Designing a minibinder for the flagellar protein FliJ

The target is the flagellar FliJ protein from Chrysiogenaceae: MAFRFRFQKVLEHRQRQLDMQQKVIAEFRRKKLAAGERKRSHEALLLQDTEHVRQCRLKGDMATAQLFYDYLPAHTKAIRNCEIEIASLENEIRRATEKLKDLFKQKRSLEFLRDRDLLRHQEHERREEEKMLAEINTIKYATNQREGVTP

The starting binder is: SAQIEAIIRSLIPARDKFGSLLRDARRSGASGIKIETLASLYRLANDHIRANRRELRRERRRERRR

Co-folded model of the target and the binder:
């Protein structure tokens, strides 16, 4: 008889949950990388615009120097906002990873049960086949004894 | 008046340079952050020019009333 695992639908559901959770983690990681790139861009522009302030002052162009100087806080605010976003995403990744680990543990427990039940089923089918072959041989022996025919 | 006029004369080339750099950055596909920075500096320079032009007009009116 064909093997049927009692909890097959639960096992399949856990696999779908795992696949979904991996996509959630990948999306958080993608967002974290993007925020890191934005942070580095603002850091580079902060350095460039700080140098522009110095160069403008050396040339005596105080009006232009003031424009760059007045814009510097926009870069420092953007850097701070990126840092906050990165920290938040790190927390989300940590939580999503713990959930993934738990789902893996649950799936492995079900796979162990399936593997054990499959081995028990295969052993039972082997024993039933041996019983049937023994019955067939008994019938052949009895038939040959009655008719006086020997193999 | 002369001080305000000198500030305006300095700001106009800076504003125009930011505009040129902004067009070049858009054409070359520069990062969105660089484009936003140049656009903001262009806007800021324009705001300062307009503010100084308003102050210059007020000061010239005061000078004529004397």
């Amino acid at each position: 008889m064909a093997f049927r695992f009692r909890f097959q639908k639960v096992l399949e559901h856990r696999q779908r949950q795992l696949d979904m959770q991996q996509k959630v983690i990948a999306e958080f990681r993608r967002k974290k990388l993007a925020a890191g790139e934005r942070k580095r861009s603002h850091e580079a522009l902060l350095l460039q615009d700080t140098e522009h302030v110095r160069q403008c002052r050396l040339k005596g162009d105080m009006a232009t120097a003031q424009l760059f100087y007045d814009y510097l806080p926009a870069h420092t605010k953007a850097i701070r906002n990126c840092e906050i976003e990165i920290a938040s995403l790190e927390n989300e990744i940590r939580r999503a990873t713990e959930k993934l680990k738990d789902l893996f543990k649950q799936k492995r427990s079900l796979e162990f049960l399936r593997d054990r039940d499959l081995l028990r089923h295969q052993e039972h089918e082997r024993r039933e086949e041996e019983k049937m072959l023994a019955e067939i041989n008994t019938i052949k022996y009895a038939t040959n004894q009655r008719e006086g025919v020997t193999p | 008046s002369a001080q305000i006029e000198a500030i305006i004369r300095s700001l106009i080339p800076a504003r125009d340079k930011f505009g040129s750099l902004l067009r070049d950055a858009r054409r070359s596909g520069a990062s969105g952050i660089k484009i936003e920075t140049l656009a903001s500096l262009y806007r800021l320079a324009n705001d300062h020019i307009r503010a100084n032009r308003r102050e210059l007009r007020r000061e010239r009116r005061r000078e004529r009333r004397r």

All structures and effects described here are a model's predictions, plausible but never measured.

What is the predicted binding outcome of F18V/K34D? A reduction. In the parent, the binder's Phe18, on helix 1, rests against target Phe68, while its Lys34, on helix 2, grazes target Leu45. The mutant shrinks the first and reverses the charge of the second. It cannot be placed reliably on the target, and either substitution could be responsible.

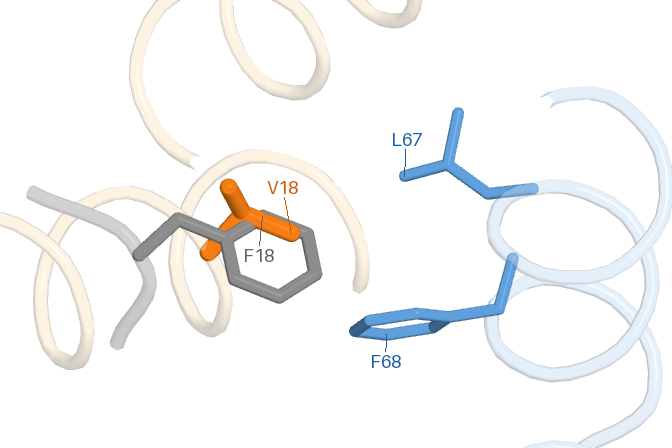
F18V near target Leu67 and Phe68, with the old side chain in gray, the new in orange and target residues in blue. The close-ups each come from a single predicted structure, whose polar contacts are dashed; only those that persist from model to model count as bonds in the text.

After I33T/T37H/A45E, does predicted binding go down? Yes, it does. On the binder's helix 2, Ile33 meets target Arg38 and His42, Thr37 meets target Tyr71 and His75, and Ala45 meets target Leu67. Added polarity, bulk and charge, respectively, may disturb these contacts, but the mutant's position is too uncertain to tell.

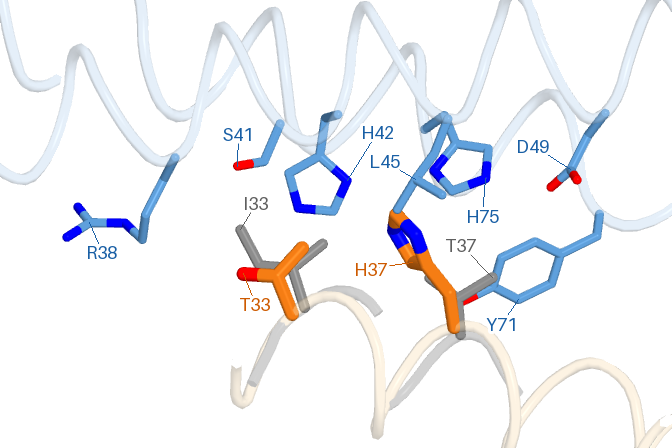
T37H and I33T, overlaid on the parent's pose, near target Arg38, His42, Tyr71 and His75.

Does I33V raise, lower or preserve predicted binding? It raises it greatly. Valine keeps isoleucine's contacts with target Arg38 and His42 and adds Ser41. It is still branched and nonpolar but one carbon shorter, which may let helix 2 settle more snugly. This mutant becomes the parent.

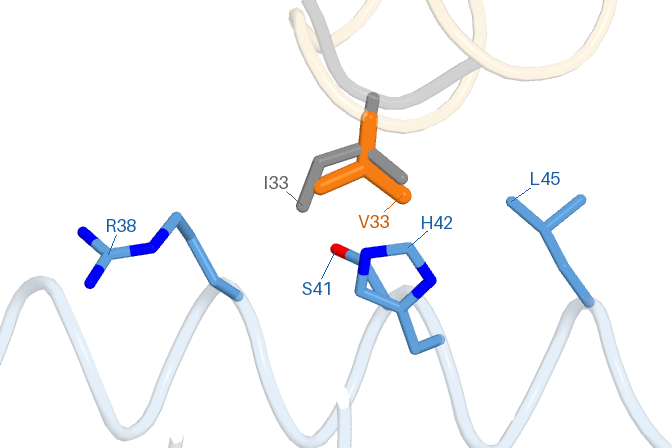
I33V beside target Arg38, Ser41, His42 and Leu45.

Is S31L/L41A/L44A likely to hurt the interaction? Yes, the model expects severe harm and finds no dependable arrangement. The binder's Leu41 lies against target Phe68 and Tyr71, and its Leu44 against target Leu67. Alanines would leave this hydrophobic patch poorly covered, although replacing Ser31, a binder loop residue that skims target Ser41, may also matter.

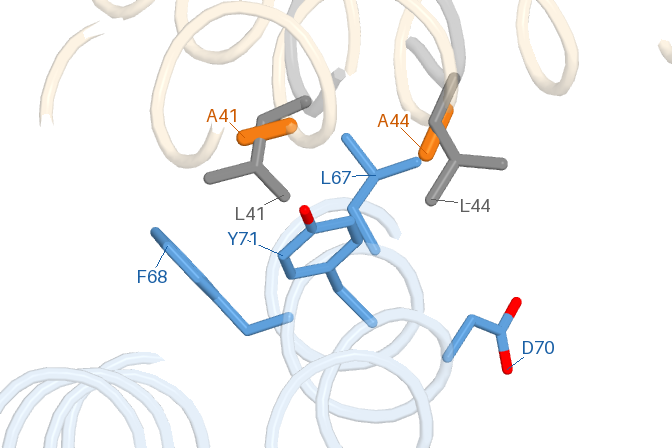
L41A and L44A, overlaid on the parent's pose, near target Leu67, Phe68 and Tyr71.

Would L11I/A14P/T37I help or hurt the modelled interaction? It would hurt badly, leaving the complex ill defined. In the parent, Leu11 touches target Ala63 and Leu67, Ala14 touches target Thr64, and Thr37 sits among target Leu45, Tyr71 and His75. Proline could distort helix 1 and isoleucine could crowd position 37, but their effects cannot be separated.

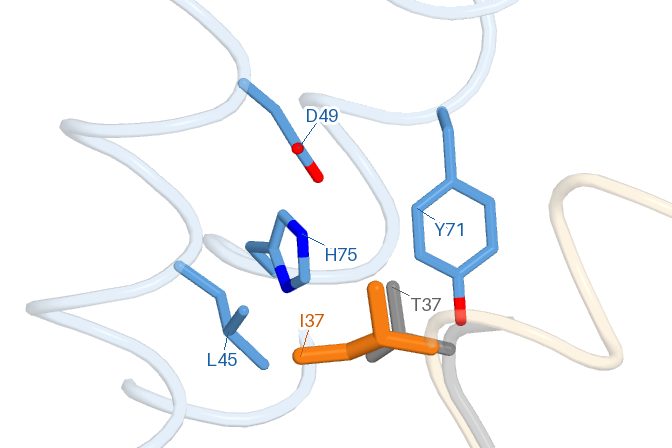
T37I, overlaid on the parent's pose, among target Leu45, Tyr71 and His75.

Is predicted binding lost with F18L/L21M? No, it is gained. The binder's Leu18 keeps the contact with target Phe68, while position 21 has no lasting contact before or after. Elsewhere, the binder's Ser10 loses its hydrogen bond to target Asp61, and its Leu11 leaves target Ala63 and Leu67. In exchange, its Val33 reaches target Leu45 and its Leu41 reaches target Leu67. This suggests a shift in seating that favors helix 2. Both substitutions carry forward.

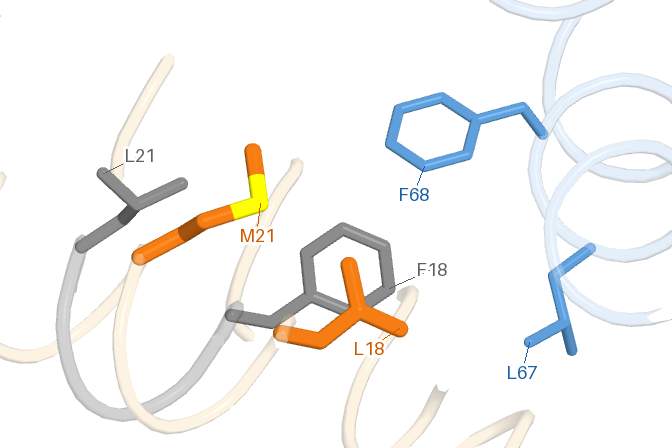
F18L and L21M, with target Leu67 and Phe68.

What does S10Q/V33S do to predicted binding? It reduces it sharply, with no trustworthy placement. The parent's Ser10 only brushes target Ala63, whereas its Val33 nestles among target Arg38, Ser41, His42 and Leu45. Losing valine's nonpolar surface is the likelier cause, though this mutant does not isolate it.

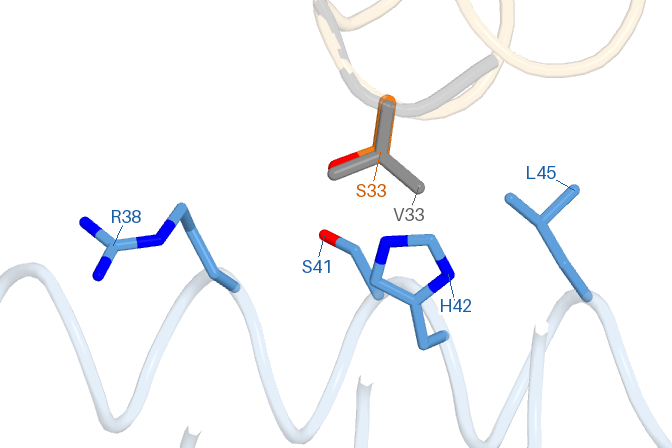
V33S near target Arg38, Ser41, His42 and Leu45.

After V33S/K34E, does predicted binding fall? Yes, a long way. The binder's Ser33 retains only faint contact with target Ser41 and Leu45, losing Arg38 and His42. Its Glu34 still leans on target Leu45 and adds a hydrogen bond to target Gln48, and its Met21 reaches target Phe68. These gains apparently cannot offset the lost packing at 33, though the charge reversal at 34 may itself be costly.

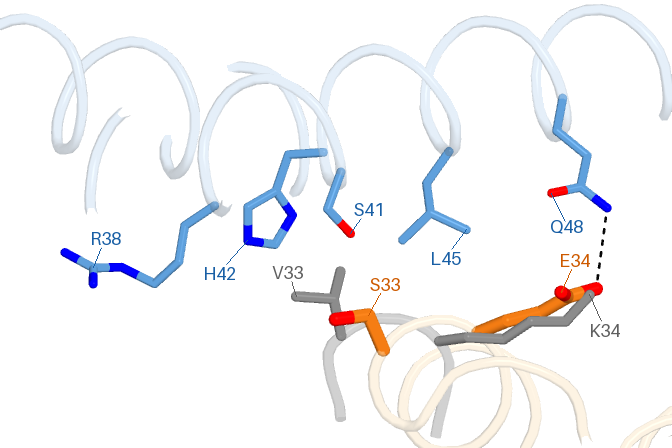
V33S and K34E, with target Arg38, Ser41, His42, Leu45 and Gln48.

Does T37K strengthen, weaken or preserve predicted binding? It weakens it greatly. The binder's Thr37 fits against the rings of target Tyr71 and His75, and lysine here is enough to make the whole docking uncertain. A long, charged side chain probably does not fit where compact threonine does.

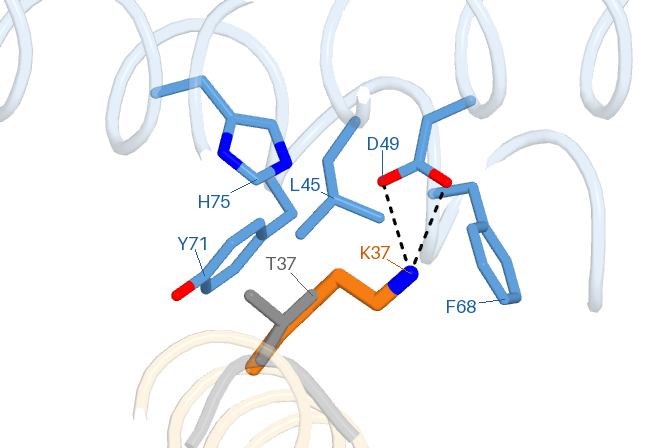
T37K near target Leu45, Asp49, Tyr71 and His75.

Is A14V/L18I/A45D likely to harm the interaction? Yes, heavy damage is predicted, and no clear complex emerges. The parent's Ala14 sits against target Ala63 and Thr64, its Leu18 against target Phe68, and its Ala45 against target Leu67. Valine and isoleucine branch close to the backbone and may strain helix 1, while aspartate would press a charge against a hydrophobic residue.

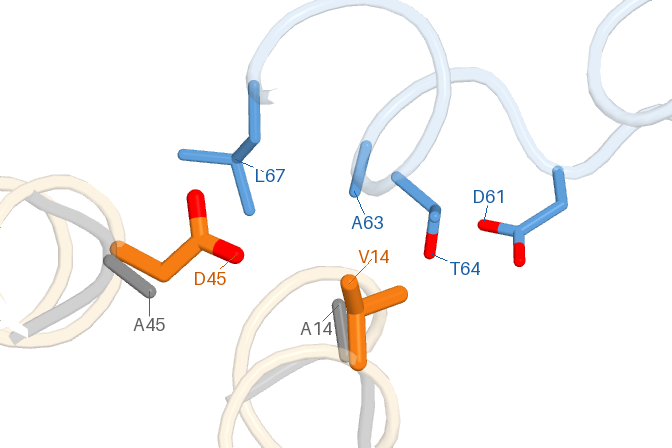
A14V and A45D, overlaid on the parent's pose, near target Ala63, Thr64 and Leu67.

Would T37V/A45F help or hurt predicted binding? It would hurt considerably, and the binder's location becomes doubtful. Valine matches threonine's size beside target Tyr71 and His75 but lacks its hydroxyl. Phenylalanine puts a large ring where alanine meets target Leu67. Crowding at 45 is plausible, but a need for the hydroxyl cannot be excluded.

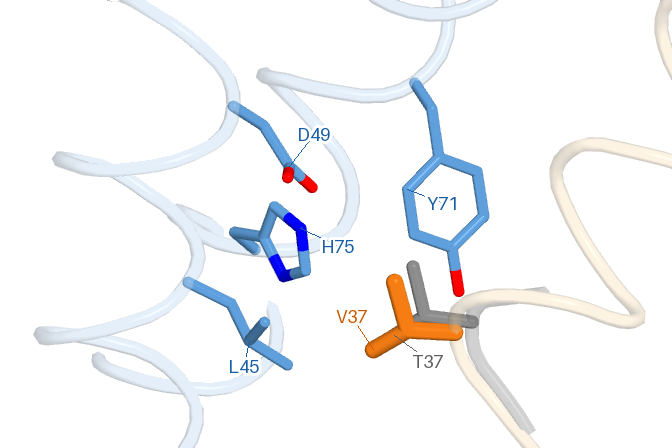
T37V, overlaid on the parent's pose, near target Tyr71 and His75.

Is predicted binding lost with L44M/H48R/R60E? No, it improves. The binder's flexible Met44 keeps leucine's contact with target Leu67 and extends to target Tyr71. Its His48 only grazed target Leu67 and Asp70, whereas Arg48 lies along the leucine and forms a salt bridge with the aspartate. Position 60 stays off the interface. The new contacts probably explain the gain, though no substitution is isolated, and all three join the parent.

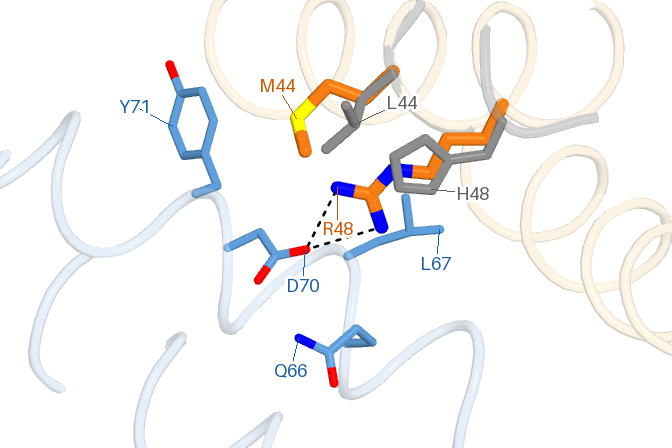
L44M and H48R, with target Leu67, Asp70 and Tyr71.

What is the expected binding outcome of S10T/A45F? A large reduction, with no convincing fit. The change at the binder's Ser10, which skims target Ala63, is modest. The ring replacing its Ala45 has now appeared with different partners and the same result, suggesting little spare room beside target Leu67.

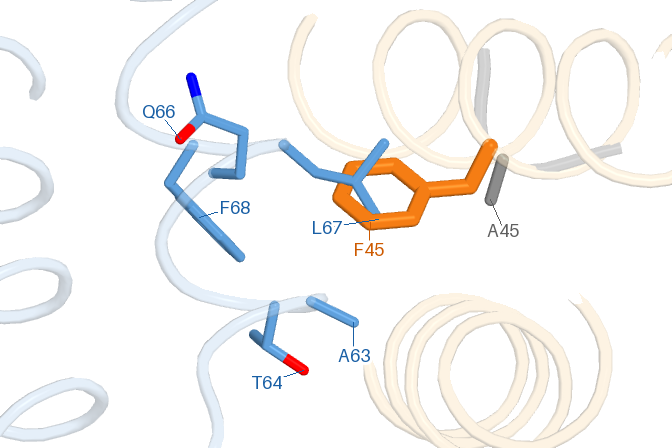
A45F, overlaid on the parent's pose, near target Thr64, Leu67 and Phe68.

After K17R/T37D/L41F, does predicted binding go down? Yes, steeply, and the mutant's placement is unreliable. The parent's Lys17 forms a salt bridge with target Asp61 and touches target Thr64, and arginine at least keeps the charge. Aspartate at 37 brings a charge to target Tyr71 and His75, while phenylalanine at 41 may overfill the space leucine occupies among target Leu67, Phe68 and Tyr71.

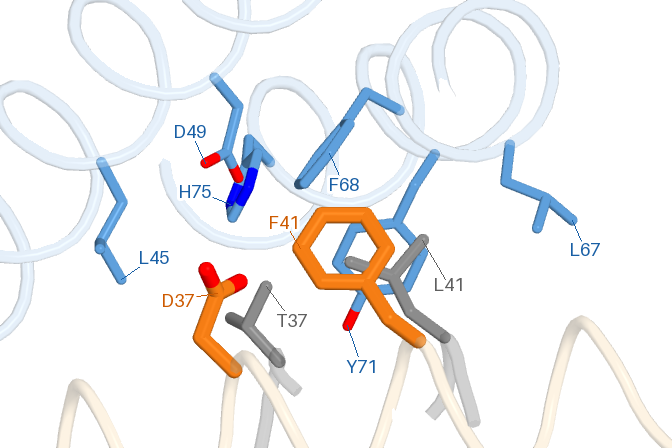
L41F and T37D, with target Leu67, Phe68, Tyr71 and His75.

Does S10I/L18V raise, lower or preserve predicted binding? It roughly preserves it, and the parent is kept. The binder's Ile10 makes fuller contact with target Ala63 than serine did. Its shorter Val18 nearly loses target Phe68, but its Met21 now reaches that ring, perhaps compensating. Valine at 18 is thus tolerable here, so it may not have been the main trouble in F18V/K34D.

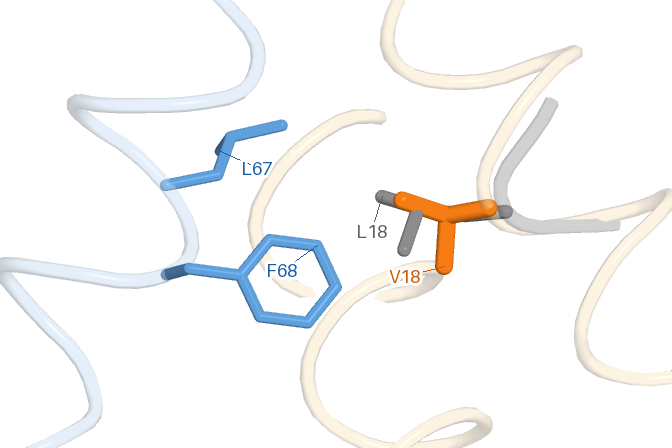
L18V beside target Leu67 and Phe68.

Is K17Y/T37K/R48M likely to hurt the interaction? Yes, the predicted loss is large, and the complex is left unresolved. Tyrosine and methionine cannot form the salt bridges that the binder's Lys17 and Arg48 make with target Asp61 and Asp70. However, T37K was very damaging alone, so this says little about what those bridges are worth.

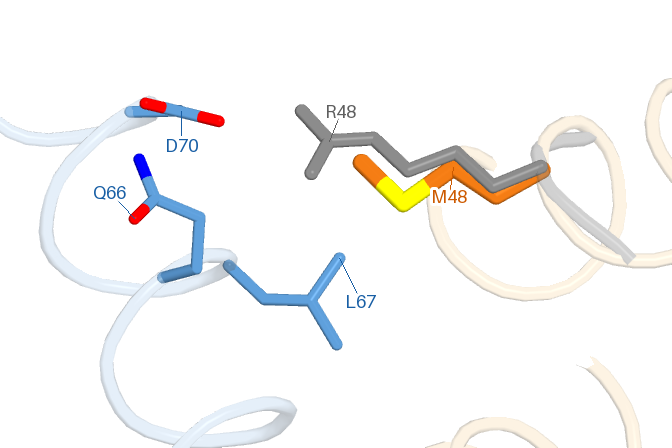
R48M, overlaid on the parent's pose, near target Gln66, Leu67 and Asp70.

The best design carries F18L/L21M/I33V/L44M/H48R/R60E. It is predicted to bind far better than the start, with a confidently modelled interface: SAQIEAIIRSLIPARDKLGSMLRDARRSGASGVKIETLASLYRMANDRIRANRRELRREERRERRR

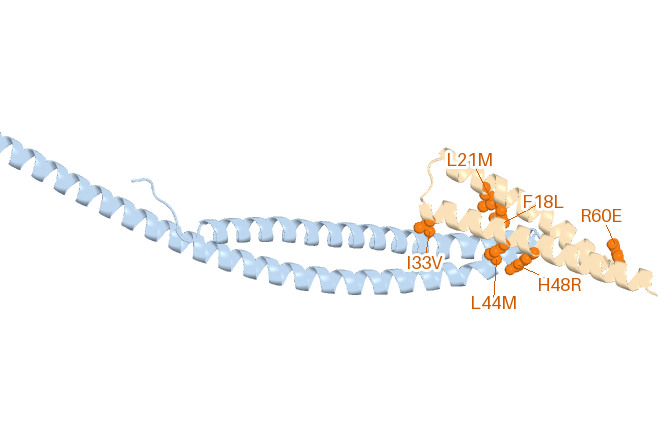
The whole final complex, with the target in pale blue, the binder in pale orange and side chains that differ from the start as orange spheres.

What does this target want from a binder? The predictions favor nonpolar cover for the target's Leu67, Phe68 and Tyr71, supplied by the binder's Leu18, Leu41, Met44 and Ala45, with its Ser40 also against the tyrosine. They favor compact side chains at close contacts: valine at 33, between target Arg38 and Leu45, threonine at 37, against target Tyr71 and His75, and alanine at 14, against target Ala63 and Thr64. The binder's Lys17 and Arg48 pair with target Asp61 and Asp70, and its Lys34 leans on target Leu45. Binder positions 10 and 18 appear to allow some variation.

The clearest thing to avoid is lysine at 37. With less certainty, since these changes came in combination, the predictions also disfavor other replacements at 37, polar residues at 33, acids at 34, bulk or charge at 45, proline or valine at 14, phenylalanine at 41, and trimming 41 and 44 to alanine.